Side-chain substitutions in a nanobody modelled against a DUF6630 family protein

The target was a DUF6630 family protein from Riemerella anatipestifer, possibly a single domain of it. The site combined a loop near the amino terminus, a strand edge bordered by acidic residues, and a largely hydrophobic helical patch.

The target sequence was: MHNGLTFNSDWKVDYDDLSQFISEEIQQEFTIKDKEMWQIAEKIEKESDFTMLNIDTQMDSYSLFICEKSEKERILEIARKLDFPIEAHF

The starting binder, a 116-residue nanobody, was: QVQLVESGGGLVRTGGSLRLSCAASGSGADILQSKWYRQAPGLQREWIATIYTSGQTSYASSVEGRFTGSRENEETVYLYLNNLEPEDTAVYYCEVLILATLRSYWGQGTQVTVSS

Folding the sequences together gives this model.
């Protein structure tokens, strides 16, 4: 799957598609075991150099992207200063 | 409004080099992350490179060692194509994630043609 830089879904997530998105972004096989987004994000951080962030859409939906773990705090700080809704917690 | 302009394609001989450019413009057009793709006639679009926020990069095996992605500044990324082969002939596309909108944008594509 080469659907670009973000994964967009309503709250009924297709976890096979999400697993493929994550695997392509981190360049290694990633398997979703627990279907809570915070658990998925935690596993990404544990098994790779990356993390997953959610762009708050103000709806029951997800717009997810994968970024370098080392850049996580910098991205969140930039978003906060611009009053932009990015979150690392689900 | 964010606009994305790709450039730098052209006709080169085998072994030649090109620099592709992907420039975002408009209010708040800072690039958070970007990807490069290519599509040869009759084939599916192929991912070739990712340029992360830090400027770190990753590549498809088909281009690793020959192509180099880089971040020029907050609004512009480059893809350096070296040691080009006829099989690299394709339309090259960039996709960027823009911080101010948190949406991805695609360029119109730039043609690269490598002659033997």
């Amino acid at each position: 799957m080469h659907n670009g830089l973000t994964f967009n879904s309503d709250w009924k997530v297709d976890y096979d598609d999400l697993s493929q998105f994550i695997s392509e972004e981190i360049q290694q096989e990633f398997t979703i075991k627990d279907k809570e987004m915070w658990q998925i994000a935690e596993k990404i951080e544990k098994e790779s150099d990356f993390t997953m962030l959610n762009i708050d859409t103000q709806m029951d939906s997800y717009s997810l992207f994968i970024c370098e773990k080392s850049e996580k705090e910098r991205i969140l700080e930039i978003a906060r200063k611009l009053d932009f809704p990015i979150e690392a917690h689900f | 409004q964010v606009q994305l302009v790709e450039s730098g394609g052209g006709l080169v001989r085998t072994g030649g080099s090109l620099r592709l450019s992907c420039a975002a413009s408009g209010s708040g057009a800072d690039i958070l992350q970007s990807k490069w793709y290519r599509q040869a006639p009759g084939l599916q679009r192929e991912w070739i490179a990712t340029i992360y926020t830090s400027g770190q990069t990753s590549y498809a095996s088909s281009v690793e060692g020959r192509f180099t992605g880089s971040r020029e500044n907050e609004e512009t990324v480059y893809l350096y194509l070296n040691n080009l082969e006829p099989e690299d002939t394709a339309v090259y596309y960039c996709e960027v994630l823009i911080l101010a909108t948190l949406r991805s944008y695609w360029g119109q594509g730039t043609q690269v043609t490598v002659s033997s």

All structures and binding changes were computed, and none was checked by experiment. Numbering ran sequentially along each chain rather than by an antibody scheme. Each variant was built on, and compared with, the best design so far, the incumbent. Throughout, substituted residues belong to the binder and their contact partners to the target.

The first variant changed serine 54 to aspartate and alanine 100 to lysine. Ser54, in CDR2, had hydrogen-bonded to Glu68, while Ala100, in CDR3, only grazed Phe84. The pair was computed to be highly unfavorable, and no reliable binding geometry emerged. A carboxylate beside Glu68 would plausibly be repelled, although the lysine may also have contributed.

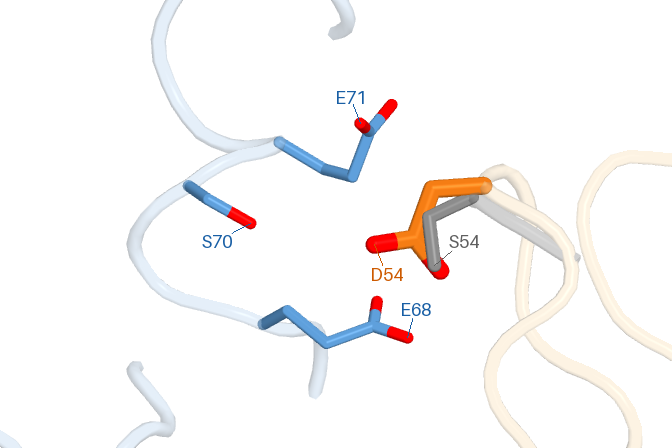
Serine 54 to aspartate near Glu68, Ser70 and Glu71, with the old side chain gray, the new one orange and target residues blue. Here and below, any dashes link polar atoms that lie close in one sampled model; only those that persist from model to model count as bonds in the text.

The second variant changed lysine 35 to aspartate and threonine 53 to glutamate. Lys35, in CDR1, had contacted Gly4 and Leu5 and formed a salt bridge with Glu25; Thr53, in CDR2, lay against Glu71. It scored far below the incumbent and could not be placed with confidence. Both substitutions put negative charge where a target glutamate had been the neighbour, suggesting repulsion.

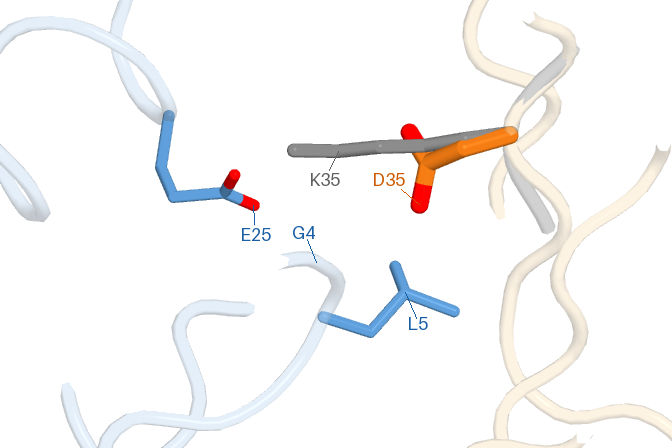
Lysine 35 to aspartate, overlaid on the incumbent's pose, with Gly4, Leu5 and Glu25.

In CDR3, leucine 97 to phenylalanine was combined with leucine 99 to arginine. Leu97 had rested on Leu5 and Phe65, and Leu99 on Ile78 and Leu82. A much weaker binder was expected, and its placement was uncertain. Arginine's charge was probably ill suited to the hydrophobic helix.

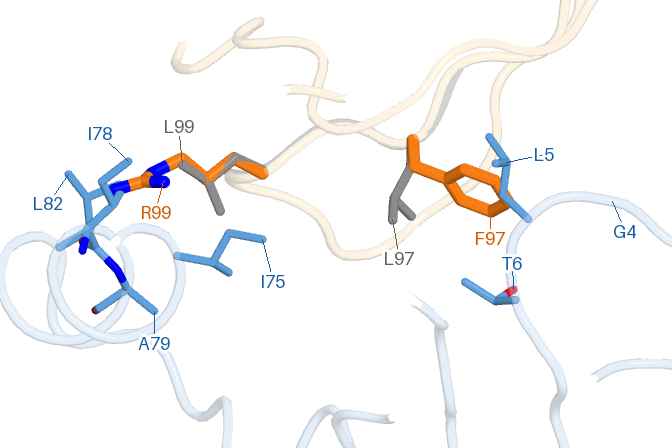
Leucine 97 to phenylalanine and leucine 99 to arginine, overlaid on the incumbent's pose, near Leu5, Ile78 and Leu82.

Leucine 97 to phenylalanine was next paired with glutamate 95 to aspartate, also in CDR3. Glu95 had touched Gly4 and Leu5, hydrogen-bonding to the latter's backbone. The variant scored level with the incumbent. Phe97 kept the leucine's partners, while the shorter Asp95 lost its hydrogen bond. The binder shifted and its Asp30 gained a salt bridge with the target's Arg74, perhaps compensating. Tolerance of phenylalanine here pointed to arginine as the previous difficulty.

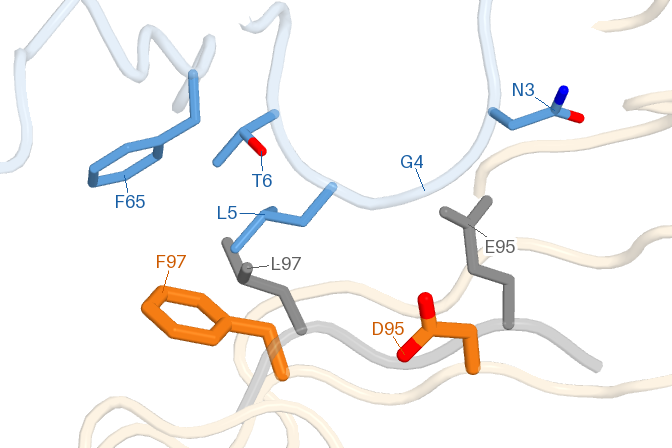
Leucine 97 to phenylalanine and glutamate 95 to aspartate, with Gly4, Leu5 and Phe65.

Another variant changed leucine 99 to methionine and threonine 101 to isoleucine. Leu99 had covered Ile78 and Leu82, and Thr101 scarcely reached Phe84. The pair was computed to be neutral. Met99 met Ile75, Ile78 and Phe84, and Ile101 remained peripheral, so one hydrophobic arrangement apparently served as well as another.

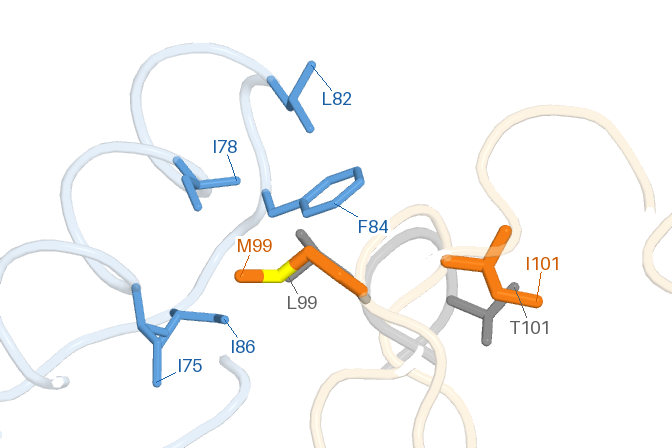
Leucine 99 to methionine and threonine 101 to isoleucine, with Ile75, Ile78, Leu82 and Phe84.

Tyrosine 52 to asparagine was then tried with alanine 100 to lysine. Tyr52, in CDR2, had lain against Phe50 and Glu68 and hydrogen-bonded to the Glu25 backbone; Ala100 was marginal to the interface. This was expected to hurt binding severely, and no dependable complex resulted. Losing the ring's packing was a plausible cause, but Lys100, shared with the first variant, could not be excluded.

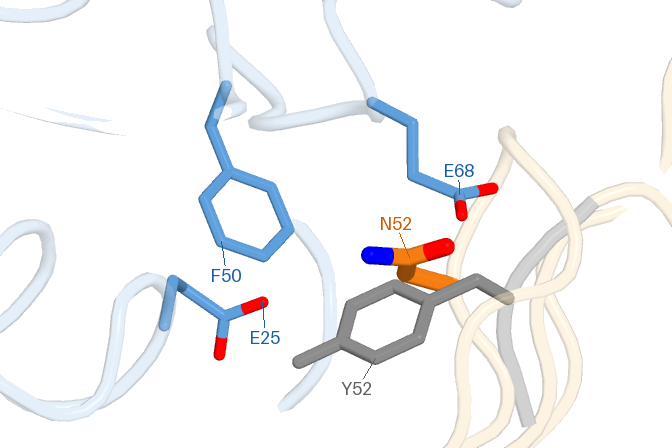
Tyrosine 52 to asparagine, overlaid on the incumbent's pose, with Glu25, Phe50 and Glu68.

The seventh variant changed threonine 53 to serine and glutamine 56 to lysine, both in CDR2. Thr53 had leaned on Glu71, and Gln56 had hardly touched Glu68. It was expected to be a stronger binder and became the incumbent, carrying both substitutions forward. Ser53 hydrogen-bonded to Glu68 and Glu71, and Lys56 formed a salt bridge with Asp49. A small hydroxyl donor and a positive charge both appeared to suit this acidic surface. The binder also shifted, gaining framework contacts with His2 and Gly4 while its Leu97 left Phe65.

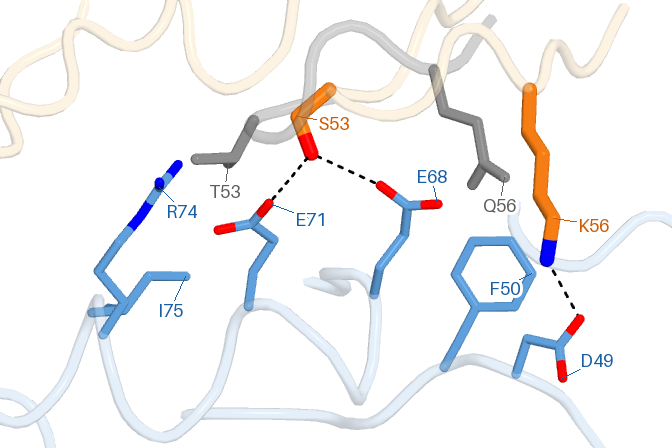
Threonine 53 to serine and glutamine 56 to lysine, with Asp49, Glu68 and Glu71.

On this background, tyrosine 59 to glutamine was combined with leucine 97 to phenylalanine. Tyr59, in CDR2, had hydrogen-bonded to Gln27 through its own backbone, and Leu97 now touched only Leu5. The variant scored above the incumbent and replaced it, with both substitutions retained. Gln59 kept the backbone bond, Phe97 reached both Leu5 and Phe65, and the binder's Thr50 gained a hydrogen bond to Glu25. The larger ring may have filled space opened by the shift, though its contribution was not isolated.

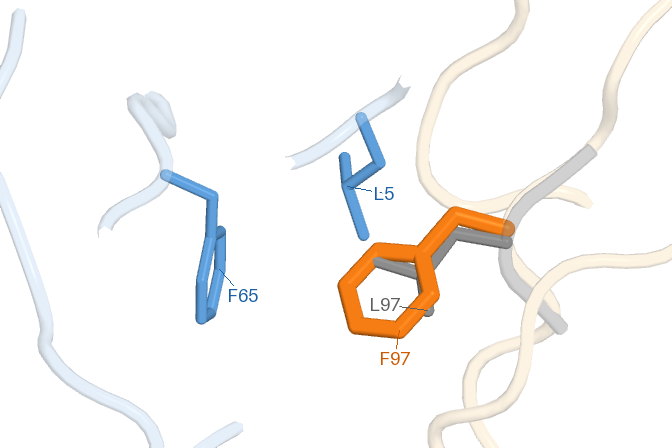
Leucine 97 to phenylalanine, with Leu5 and Phe65.

Glutamine 33 to leucine was tested with serine 58 to threonine. Gln33, in CDR1, had touched Leu5 and hydrogen-bonded to the Ile66 backbone; Ser58, in CDR2, lay against Gln27. The combination was computed to be unfavorable. Both residues kept their packing, but leucine could not hydrogen-bond to the strand edge, a likely cost.

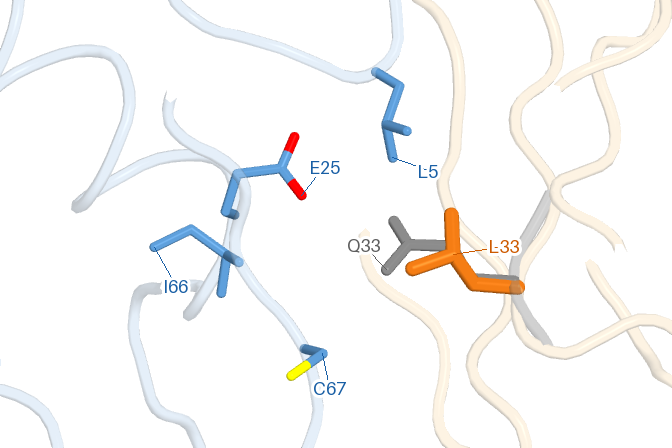
Glutamine 33 to leucine, with Leu5, Ile66 and Cys67.

The tenth variant changed lysine 35 to tryptophan and tyrosine 52 to arginine. Lys35 had contacted His2, Gly4 and Leu5 and paired with Glu25; Tyr52 had hydrogen-bonded to Glu25 and rested on Phe50 and Glu68. It scored well below the incumbent. Arg52 kept much of that packing and formed a salt bridge with Glu25, but Trp35 touched only Leu5, and the binder's Thr50 lost its bond. Tryptophan's bulk or the missing ring at 52 may have been responsible.

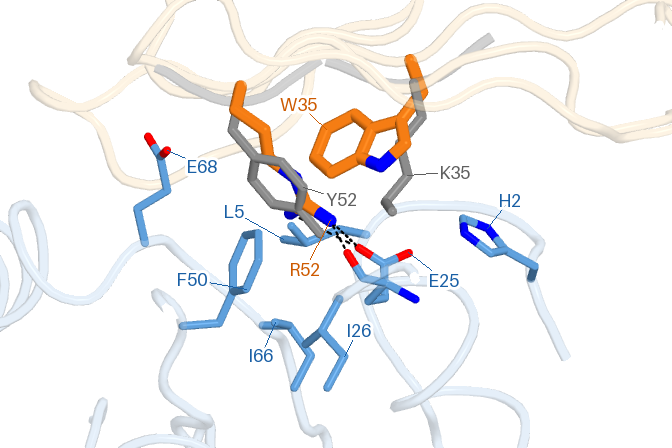
Tyrosine 52 to arginine and lysine 35 to tryptophan, with Leu5, Glu25, Phe50 and Glu68.

Serine 54 to valine was paired with serine 104 to isoleucine. Ser54 had hydrogen-bonded to Glu68 through backbone and side chain, while Ser104, in CDR3, only brushed Leu5. The pair was expected to hurt binding greatly. Val54 kept only the backbone bond, and Ile104 settled against Leu5, a contact the binder's Phe97 lost. Hydrogen bonds from the binder's Thr50 and Gln59 also disappeared, suggesting that the branched side chains disturbed the fit.

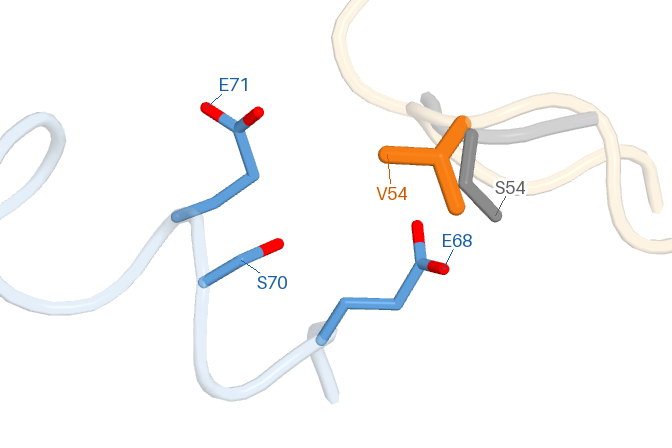
Serine 54 to valine, with Glu68, Ser70 and Glu71.

Next came lysine 35 to tyrosine with glutamate 95 to leucine. Both old residues had touched Gly4 and Leu5, with Lys35 also paired to Glu25 and Glu95 bonded to the Leu5 backbone. Neither a stronger nor a weaker binder was expected, and the incumbent stayed. Tyr35 touched Leu5 and Leu95 touched Gly4, with both polar interactions gone. Removing the two opposite charges together may have offset the loss, though the contacts did not explain it.

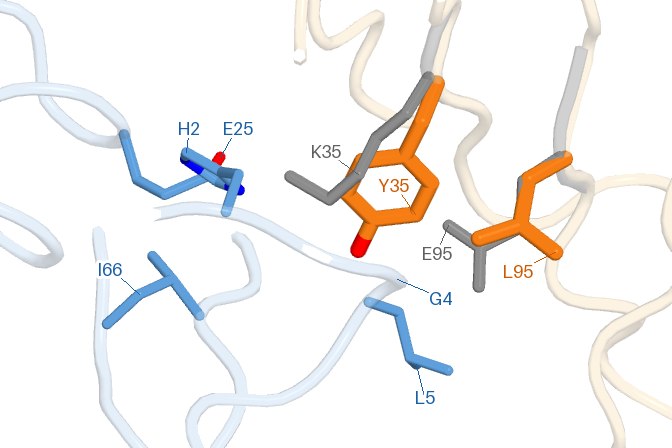
Lysine 35 to tyrosine and glutamate 95 to leucine, with Gly4, Leu5 and Glu25.

A further variant changed glutamine 33 to tyrosine and serine 104 to phenylalanine. Gln33 had engaged Leu5 and the Ile66 backbone, and Ser104 had made little contact. It was computed to be strongly unfavorable. Tyr33 preserved the hydrogen bond, and Phe104 reached Leu5, Thr6 and Phe65. However, the binder's framework residues Tyr37 and Trp47 lost contacts with Asn3, His2 and Glu24, so the added bulk may have unseated the framework.

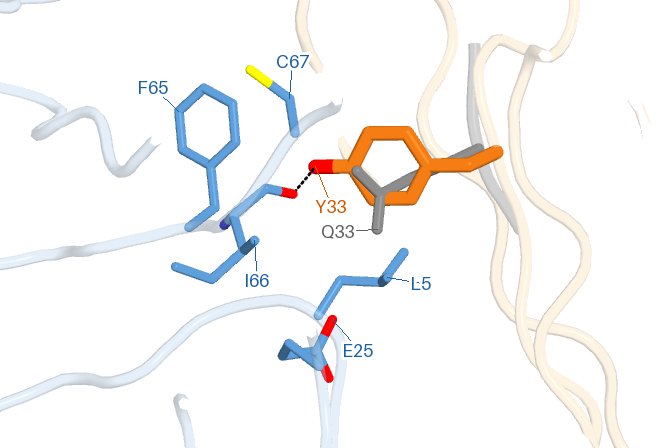
Glutamine 33 to tyrosine, with Leu5, Ile66 and Cys67.

Tyrosine 52 to tryptophan was combined with serine 54 to lysine. Tyr52 had contacted Glu25, Phe50 and Glu68, and Ser54 had bonded to Glu68. The variant scored about the same as the incumbent and was not kept. Trp52 added packing with Ile66 and Lys54 formed a salt bridge with Glu71, gains that seemingly balanced the hydrogen bonds both positions lost.

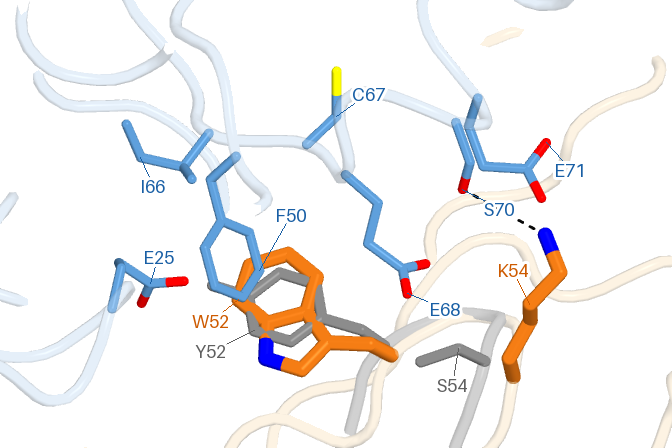
Tyrosine 52 to tryptophan and serine 54 to lysine, with Phe50, Ile66, Glu68 and Glu71.

Serine 54 to threonine was tried with serine 58 to aspartate, replacing residues that had met Glu68 and Gln27, respectively. A far weaker binder was expected, with no trustworthy placement. Asp58 may have been repelled by the nearby Glu24 and Glu25, or threonine's branching may have fitted poorly, as valine's might have.

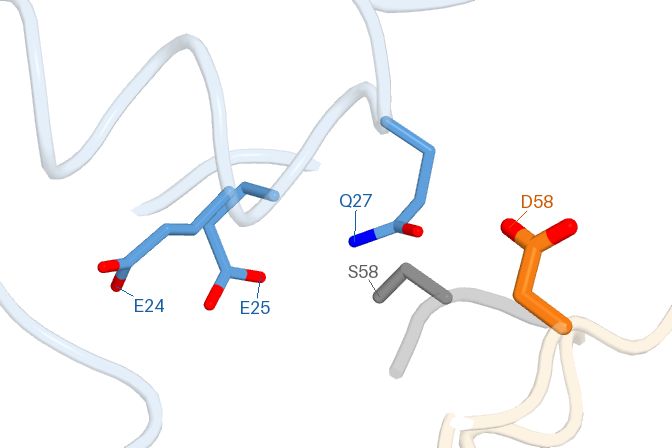
Serine 58 to aspartate, with Glu24, Glu25 and Gln27.

Serine 58 to threonine was also paired with serine 104 to phenylalanine. Ser58 had lain against Gln27, and Ser104 had just reached Leu5. This scored far below the incumbent. Thr58 kept its contact and Phe104 spread across Leu5, Thr6, Ile55 and Phe65, but framework contacts with His2 and Asn3 were again lost. The recurrence implicated bulk at 104, although Thr58 had also appeared in an unfavorable variant.

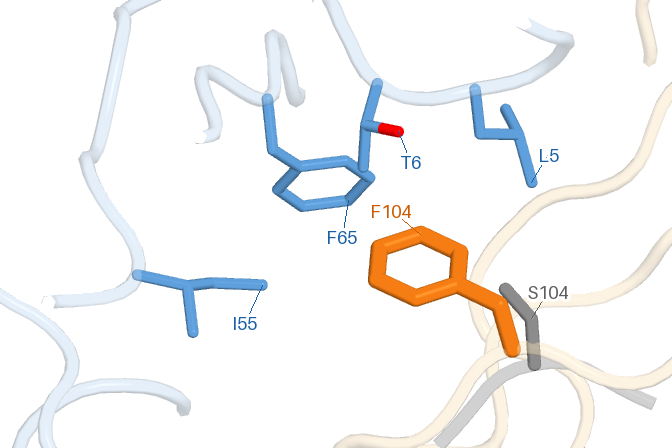
Serine 104 to phenylalanine, with Leu5, Thr6, Ile55 and Phe65.

The best design overall was the eighth variant, carrying Ser53, Lys56, Gln59 and Phe97. It scored far above the start and had a confidently predicted interface.

Its sequence was: QVQLVESGGGLVRTGGSLRLSCAASGSGADILQSKWYRQAPGLQREWIATIYSSGKTSQASSVEGRFTGSRENEETVYLYLNNLEPEDTAVYYCEVFILATLRSYWGQGTQVTVSS

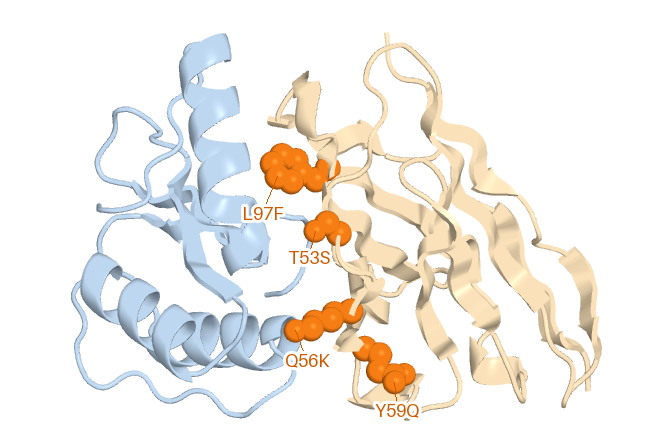
The final complex, with the target pale blue, the binder pale orange and side chains differing from the start as orange spheres.

The predictions favored hydrogen-bond donors and positive charge in CDR2, facing the target's Asp49, Glu68 and Glu71: serines at binder positions 53 and 54, lysine at 56, and an aromatic ring at 52 over the target's Phe50. They favored glutamine at 33 for the strand edge, and hydrophobic residues in CDR3, with phenylalanine at 97 against the target's Leu5 and Phe65 and leucines at 99 and 102 on its helical patch. The binder's Lys35 and Glu95 engaged the amino-terminal loop but could be replaced together. Because substitutions came in pairs, the features to avoid remained inferences: acidic residues at 35, 53, 54 or 58, positive charge at 99 or 100, branching at 54, and bulk at 104, where extra contacts came with losses elsewhere.